# Side-chain substitutions in a minibinder against a Profundicola chukchiensis protein

Target sequence: MIFSIGLANANLPMDDIDLTKVAVVDTKEKVVLYPNPATTTSEIKVISDKSRIVEVSVYSLLGNKLFERAYSGDDKTIQLNVQNYKKGKYLVKIIFSDGTSEVKALIKQ

Starting binder sequence: DSEFLNALAQIILKYRSKIPESEKESYAKKAEKILNEIEKLLKKGGVSPYISSLKKAGGFKTAKSLIKFLEKVLKVVEREVEKANQ

A model of the two together, with the target as the first chain:
């Protein structure tokens, strides 16, 4: 009755929605954020050859937008000045020219 | 740069608009505490928990349900780190 997925063996009754057993979904990163943790600046660096950044936004965990800027898509690096941010975690959203986006956790120290 | 923390950040950003204004400060404090613990555990254990489980997470309609989700994630990470360090 419980053979709805995969191959049967002694170690494989599929648990329902166990957070530990779901395979990693390949989400190819288009950018990296470094340094992270950051103290004064962090840099968004494009690591995918075809990716073009058109917007960057930074949010506090409270949901306030602290930064938003549009870009031409020609920049391979973008500096974020975080000198005046309070210590904590922030949400960085990067929008690409193809309409997709990535979100990075920024750690300010 | 942690893929797992980035996936959690994406979930938080997606659902933050559903949190009532009166709850946002309490939510933010709890969420940051939980994220700090997850970060610490990931560094200690060298574990990369599976991200696809996070992508199936959704439908959070309140701050309480989102926080409960984050607490569940923390417990899972704790277990995986403990197993990895046996």
């Amino acid at each position: 009755m419980i053979f709805s997925i995969g191959l049967a063996n002694a170690n494989l009754p599929m648990d329902d929605i166990d957070l530990t057993k779901v395979a990693v979904v390949d989400t190819k990163e288009k950018v990296v954020l470094y340094p992270n943790p950051a103290t004064t600046t962090s840099e968004i660096k494009v690591i995918s050859d075809k990716s073009r950044i058109v917007e960057v936004s930074v949010y506090s965990l409270l949901g306030n937008k602290l930064f938003e800027r549009a870009y031409s898509g020609d920049d391979k690096t973008i500096q974020l000045n975080v000198q005046n941010y309070k210590k904590g975690k922030y949400l960085v959203k990067i929008i690409f020219s193809d309409g997709t986006s990535e979100v990075k956790a920024l750690i300010k120290q | 740069d942690s893929e797992f923390l980035n996936a959690l950040a994406q979930i938080i950003l997606k659902y933050r608009s559903k949190i009532p204004e009166s709850e946002k400060e309490s939510y933010a404090k709890k969420a940051e505490k939980i994220l700090n613990e997850i970060e610490k555990l990931l560094k200690k254990g060298g574990v990369s928990p599976y991200i696809s489980s996070l992508k199936k997470a959704g439908g959070f309609k309140t701050a309480k349900s989102l926080i409960k989700f984050l607490e569940k994630v923390l417990k899972v990470v704790e277990r995986e780190v403990e197993k990895a360090n046996q």

The target is a T9SS type A sorting domain-containing protein from Profundicola chukchiensis, possibly a single domain of it, and the binder is an 86-residue helical minibinder. All structures and binding effects here are computed estimates that only experiment could confirm.

The site is a patch of strands and neighbouring loops. Binder helix 1 runs across target Tyr59, Leu91 and the stretch from Val103 to Ala105, while helix 2 meets target Leu61, Leu62, Lys89 and Ile107. Each mutant is made from, and compared with, the incumbent, meaning the best design so far.

## p.Leu13Ala

Were the binder to take on p.Leu13Ala, the predicted result would be better binding. Leu13, on helix 1, lies against target Tyr59, Leu91, Lys93 and Val103; alanine keeps only Val103, and the pose shifts. Perhaps the leucine props the helix away from the strands, and a methyl group lets it settle. This mutant becomes the incumbent.

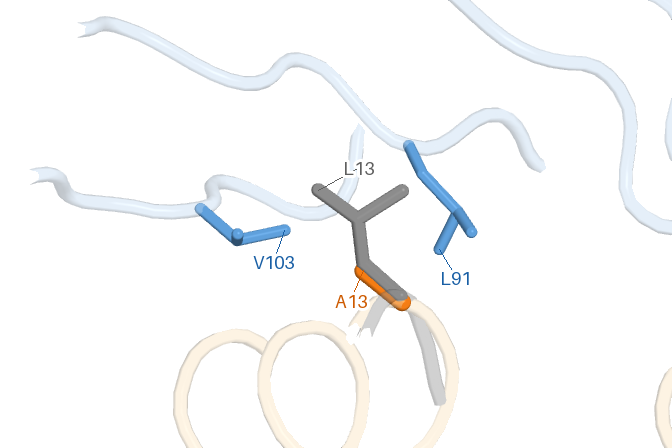
p.Leu13Ala near target Leu91 and Val103, with the old binder laid onto the new pose, the old side chain gray, the new one orange and target residues blue. Dashes in these pictures mark polar contacts in a single prediction; the text follows the consensus of the predictions, so the two can differ.

## p.Asn36Asp

With p.Asn36Asp, predicted affinity stays about level with the incumbent's. On helix 2, the hydrogen bond from Asn36 to target Lys89 becomes a salt bridge. Aspartate has the same reach, and its charge may add little because binder Glu39 already pairs with that lysine in the starting design. Asn36 stays.

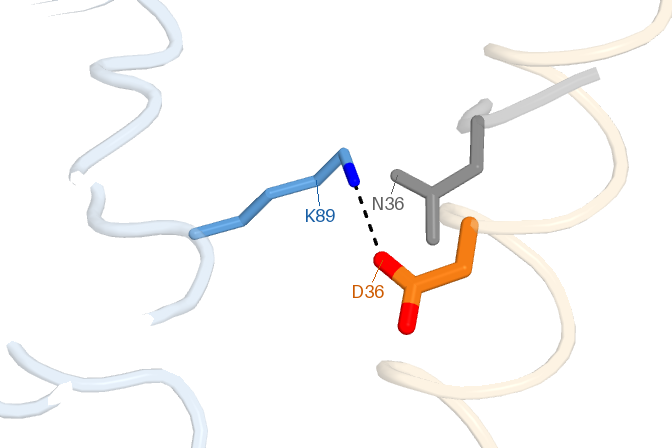
p.Asn36Asp beside target Lys89.

## p.Ile51Pro

The modelled interaction suffers badly with p.Ile51Pro. Ile51, on helix 3, has no consistent target contact, yet the mutant cannot be placed with confidence. Proline lacks a backbone amide hydrogen and restricts the chain, so the damage probably comes through the binder's own fold. The substitution is dropped.

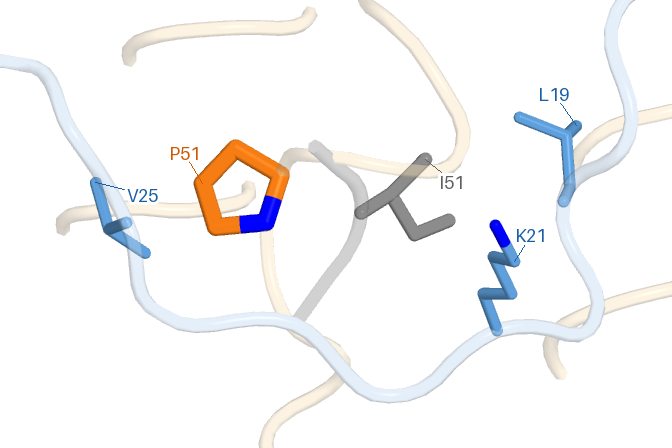
p.Ile51Pro laid onto the earlier pose, with target Leu19, Lys21 and Val25.

## p.Val76Ser

Predicted binding stays roughly put with p.Val76Ser. Val76, on helix 4, rests against target Leu19, whereas serine meets target Leu7 in a shifted pose. Such an easy exchange of partners suggests that neither contact matters much. The incumbent stands.

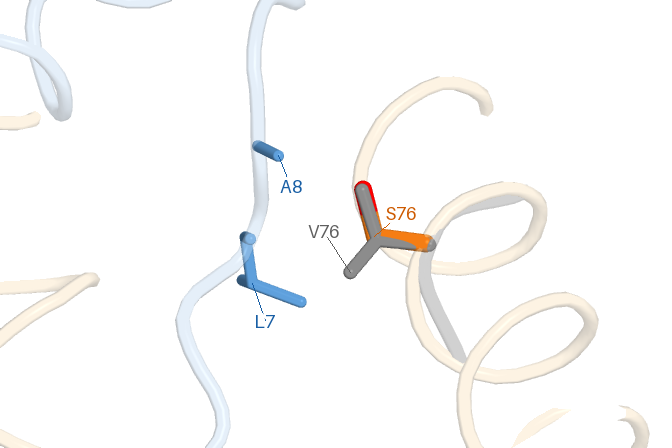
p.Val76Ser with target Leu7 and Ala8, the old binder laid onto the new pose.

## p.Arg16Leu

The p.Arg16Leu mutant is predicted to engage the target more strongly than the incumbent. Arg16, on helix 1, leans on target Tyr59 and hydrogen-bonds to the backbone of target Gly63. Leucine gives up both interactions and simply sits against Gly63 as the pose adjusts. A compact nonpolar group plausibly suits this leucine-rich loop better than a flexible charge that is costly to strip of water. The new incumbent carries Ala13 and Leu16.

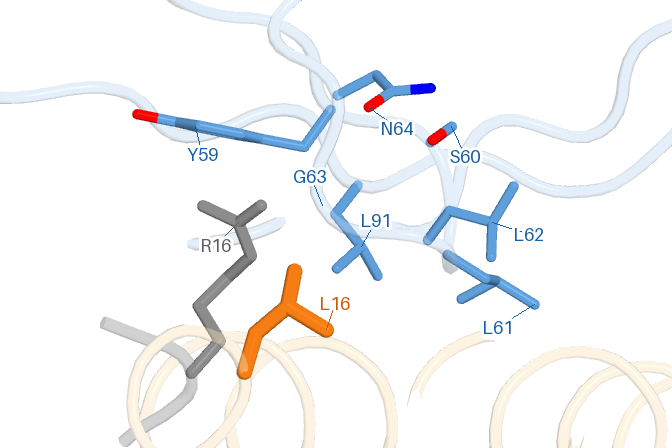
p.Arg16Leu with target Tyr59, Ser60, Leu61, Leu62, Gly63, Asn64 and Leu91.

## p.Asn36Glu

Against the incumbent, p.Asn36Glu is predicted to make a far poorer binder. Asn36 hydrogen-bonds to target Lys89, and with glutamate no reliable pose emerges. Aspartate was tolerated, albeit before Leu16 arrived, so the extra methylene is a likelier culprit than the charge. Asn36 is kept.

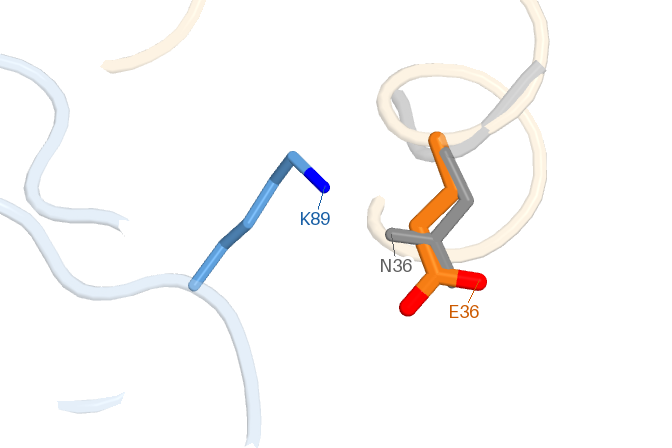
p.Asn36Glu laid onto the earlier pose, beside target Lys89.

## p.Phe60Thr

Introducing p.Phe60Thr would bring a large loss of predicted binding. Phe60, in a binder loop, lies against target Met14, while threonine finds no lasting partner. The pose moves, and binder Leu35 also parts from target Leu61. The ring may both offer the methionine a broad nonpolar face and brace the binder, roles a small polar residue would fill poorly. Phe60 remains.

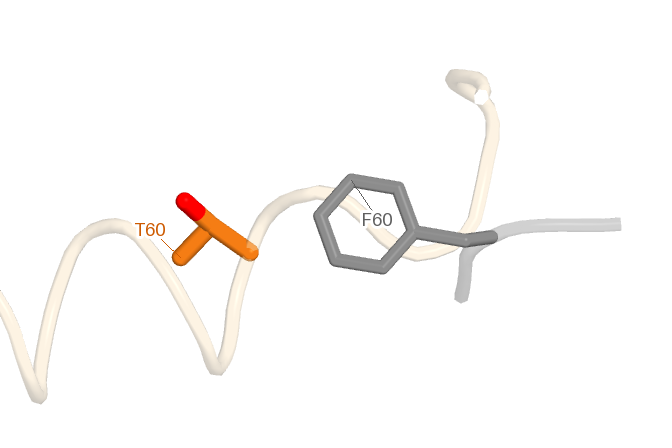
p.Phe60Thr, with the old binder laid onto the new pose and no target residue close enough to draw.

## p.Lys55Glu

Computed affinity is essentially retained with p.Lys55Glu. Either side chain on helix 3 only grazes target Thr27, which probably explains the indifference to charge. The pose shifts and binder Tyr50 picks up target Ala23 and Val24, but these additions bring no predicted gain. The incumbent is unchanged.

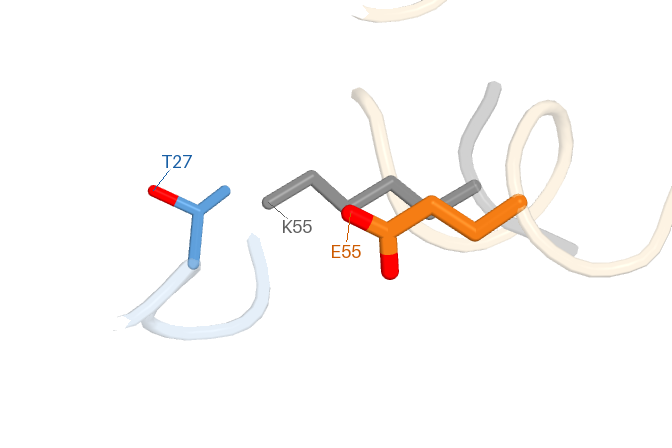
p.Lys55Glu near target Thr27.

## p.Ile12Lys

The predicted interaction suffers severely with p.Ile12Lys. Ile12, on helix 1, just brushes target Leu61 and Leu91, and the lysine mutant has no dependable placement. So light a contact hardly explains the result alone. Lysine may force a charge into a nonpolar seam or disturb packing between the binder's helices. Ile12 is retained.

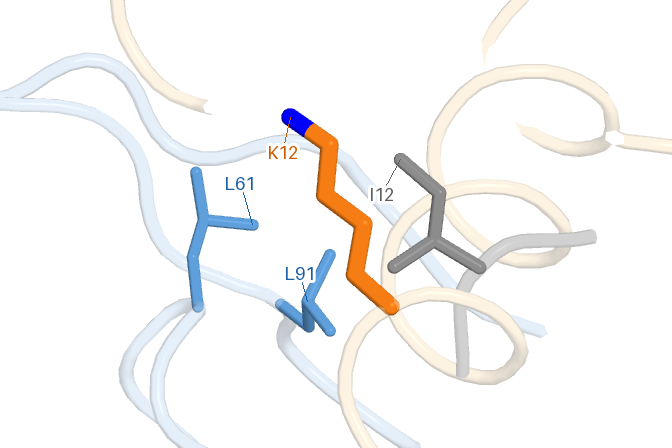
p.Ile12Lys laid onto the earlier pose, with target Leu61 and Leu91.

## p.Leu35Thr

Predicted binding goes down with p.Leu35Thr. Leu35, on helix 2, spans target Leu61 and Lys89; threonine reaches only the lysine, and the pose moves. Threonine is shorter, more polar and less comfortable in a helix, so the cost may lie in how it supports helix 2 as well as in reduced nonpolar coverage. Leu35 stays.

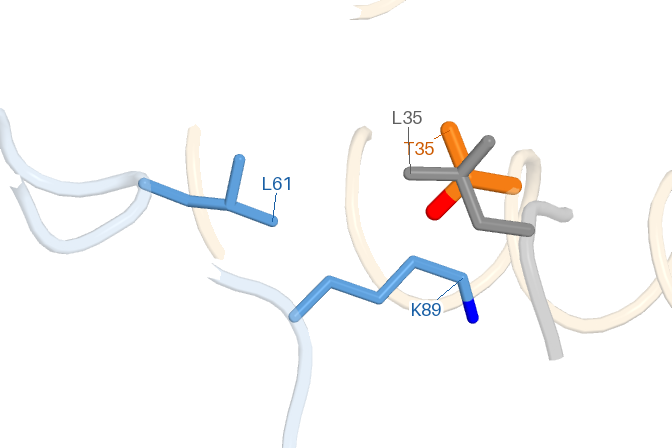
p.Leu35Thr with target Leu61 and Lys89.

## p.Phe69Ile

The p.Phe69Ile mutant is expected to engage the target far less strongly than the incumbent. Phe69, on helix 4, nestles against target Met14 and Ile17, and isoleucine leaves the complex without a trustworthy pose. Both side chains are hydrophobic, which points to the size or flat shape of the ring. The substitution is discarded.

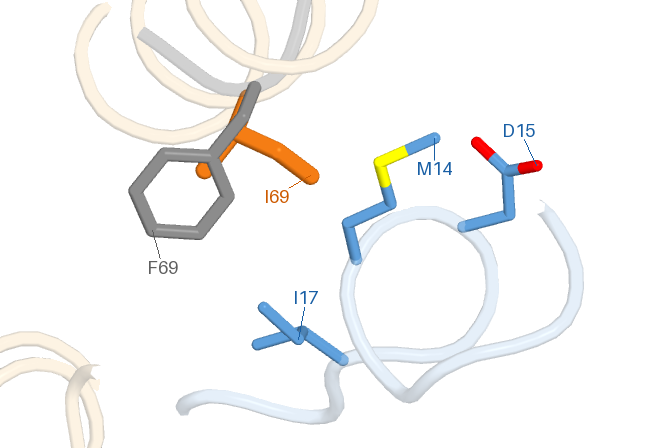
p.Phe69Ile laid onto the earlier pose, with target Met14, Asp15 and Ile17.

## p.Asp1Ser and p.Asn6Ser

Together, p.Asp1Ser and p.Asn6Ser are predicted to leave a much poorer binder. Asp1, at the binder's tip, only skims target Leu33 and Asn36. Asn6, on helix 1, lies along target Lys104 and hydrogen-bonds to the backbone of target Ala105. The double mutant yields no convincing pose. Asn6 has more to lose, but this pair alone cannot apportion the effect, and neither change is kept.

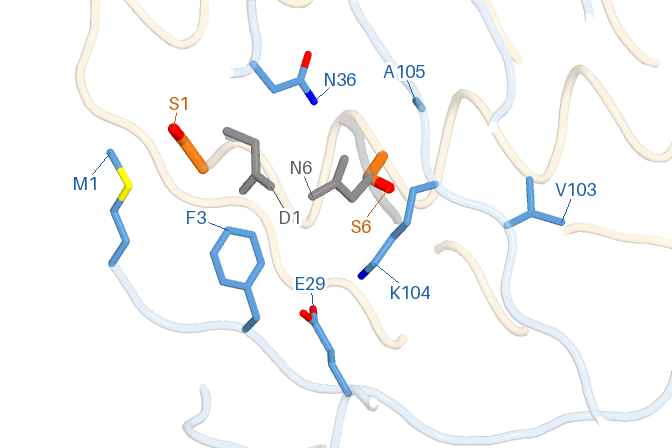
p.Asn6Ser and p.Asp1Ser with target Met1, Phe3, Glu29, Asn36, Val103, Lys104 and Ala105.

## p.Gln10Met

Should the binder adopt p.Gln10Met, predicted binding would fall steeply. Gln10, on helix 1, rests on target Val103, and with methionine the placement becomes uncertain. A nonpolar side chain might seem a good match for valine, so the contact does not explain this. Possibly the position is partly exposed and prefers a polar group. The incumbent holds.

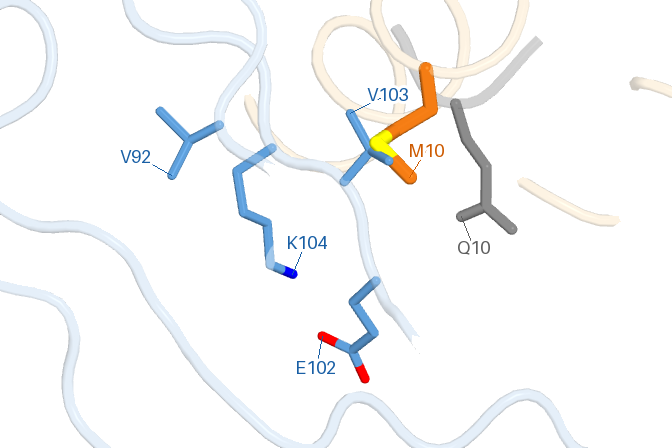
p.Gln10Met laid onto the earlier pose, with target Val92, Glu102, Val103 and Lys104.

## p.Phe69Met

Computed affinity is greatly diminished by p.Phe69Met. The phenylalanine's contacts with target Met14 and Ile17 vanish, methionine makes no stable replacement, and the pose shifts. Since neither a branched nor a flexible hydrophobe stands in, the rigid aromatic ring seems to matter, whether at the interface or within the binder. Phe69 stays.

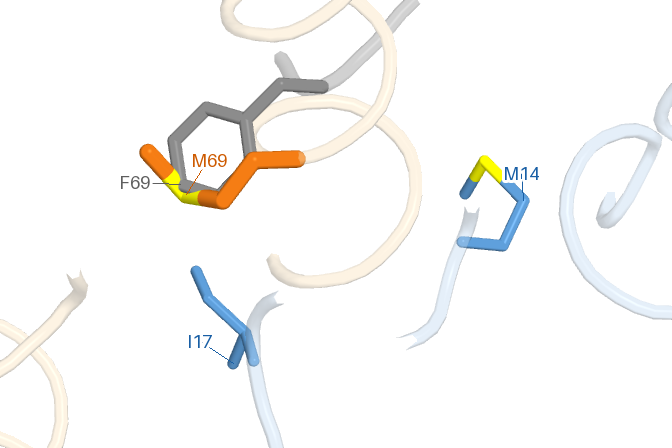
p.Phe69Met with target Met14 and Ile17.

## p.Asn6Ser

The modelled interaction suffers heavily with p.Asn6Ser alone. In place of Asn6, with its contact to target Lys104 and its hydrogen bond to the target Ala105 backbone, serine gives no well-defined complex. It is probably too short to make that bond, which may fix helix 1 along the strand. This change suffices to account for the double mutant's result, leaving the effect of p.Asp1Ser unknown. Asn6 is kept.

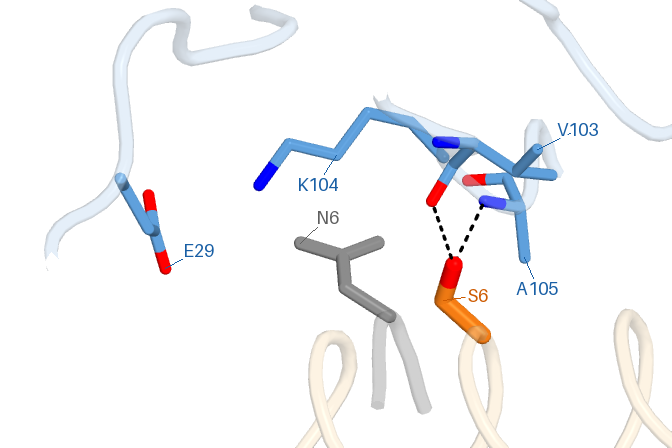
p.Asn6Ser with target Glu29, Val103, Lys104 and Ala105.

## p.Asn36Gln

Predicted binding drops sharply with p.Asn36Gln. Glutamine preserves the amide that Asn36 offers target Lys89, yet no credible pose results. Both longer side chains, charged and neutral, fare badly where aspartate did not, so reach appears to govern this position. Asn36 remains.

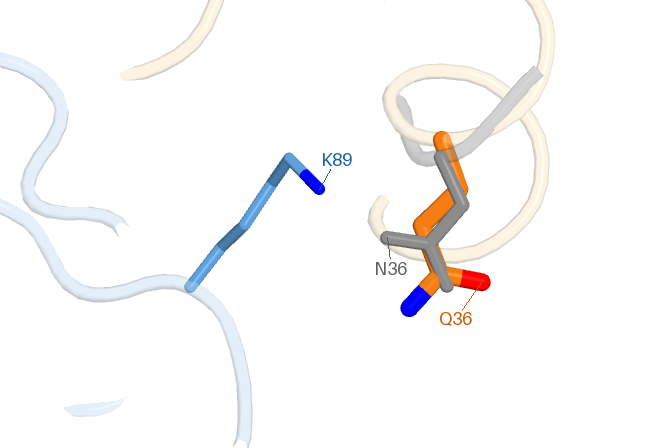
p.Asn36Gln laid onto the earlier pose, beside target Lys89.

## p.Gln10Ser and p.Tyr27Phe

The mutant combining p.Gln10Ser and p.Tyr27Phe is predicted to engage the target more strongly than the incumbent. Ser10 keeps the glutamine's contact with target Val103, and Phe27, on helix 2, grazes target Leu61 as the tyrosine did. The pose shifts and binder Leu35 leaves target Leu61, so that contact is apparently dispensable.

A small polar residue may let helix 1 sit closer, or removing the tyrosine hydroxyl may suit the nonpolar surroundings. The contacts do not decide, and neither substitution is tested alone. Both pass into the incumbent.

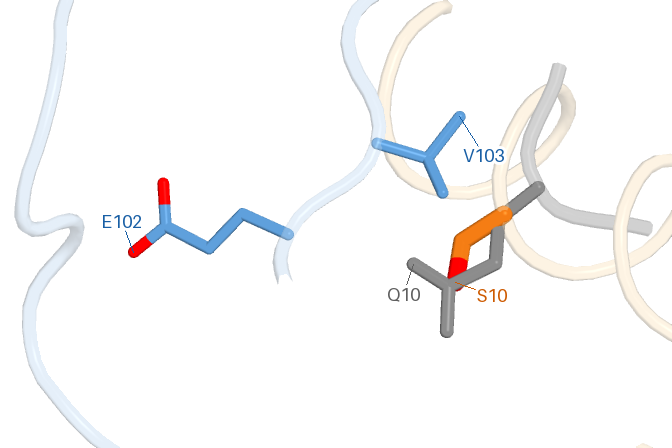
p.Gln10Ser with target Glu102 and Val103.

## p.Val76Ser in the new background

Against this incumbent, p.Val76Ser is predicted to leave binding about unchanged. Neither valine nor serine now holds a persistent target contact, although the pose moves. This agrees with the earlier impression that position 76 is peripheral. Val76 stays.

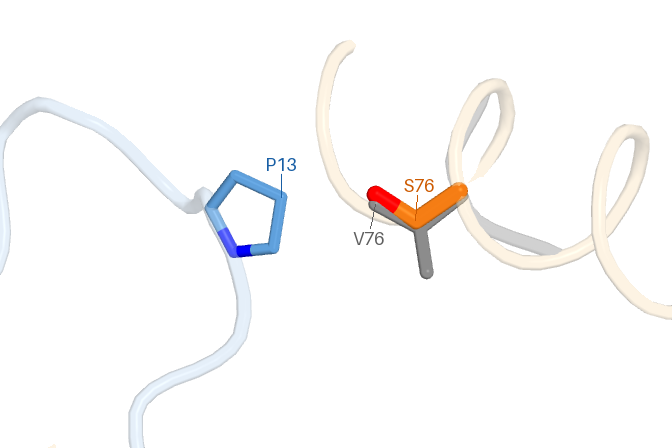
p.Val76Ser near target Pro13, with the old binder laid onto the new pose.

## The resulting design and what the target wants

The best design carries p.Gln10Ser, p.Leu13Ala, p.Arg16Leu and p.Tyr27Phe. It is predicted to bind far better than the starting binder, with a confidently modelled interface.

Final binder sequence: DSEFLNALASIIAKYLSKIPESEKESFAKKAEKILNEIEKLLKKGGVSPYISSLKKAGGFKTAKSLIKFLEKVLKVVEREVEKANQ

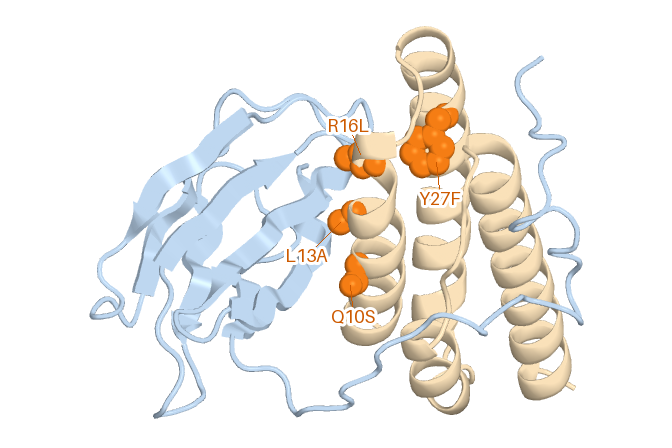
The whole final complex, with the target pale blue, the binder pale orange and side chains that differ from the start as orange spheres.

On helix 1, the predictions favor asparagine at position 6 to hydrogen-bond with the target Ala105 backbone, followed by small side chains against the strand: Ala9 on target Ala105, and Ser10 and Ala13 on target Val103. Serine at 10 is supported only in combination with Phe27. Position 12 prefers isoleucine to lysine, and position 16 prefers leucine to arginine beside target Gly63.

On helix 2, the modelled interface centres on target Lys89. Binder Glu32 hydrogen-bonds to its backbone, Leu35 lies along it, Asn36 hydrogen-bonds to it, and Glu39 forms a salt bridge while also touching target Ile107. Position 36 calls for a short polar residue, asparagine or aspartate. Binder Ala28 covers target Leu61 and Leu62, though it is never varied, and neither are Ala9, Glu32 and Glu39.

Elsewhere, the predictions favor keeping phenylalanine at binder positions 60 and 69, the latter against target Ile17, while positions 55 and 76 tolerate the changes tried. They argue against serine at 6, methionine at 10, threonine at 35, longer side chains at 36 and proline at 51. Overall, they favor close fit and correct reach over simply adding contacts.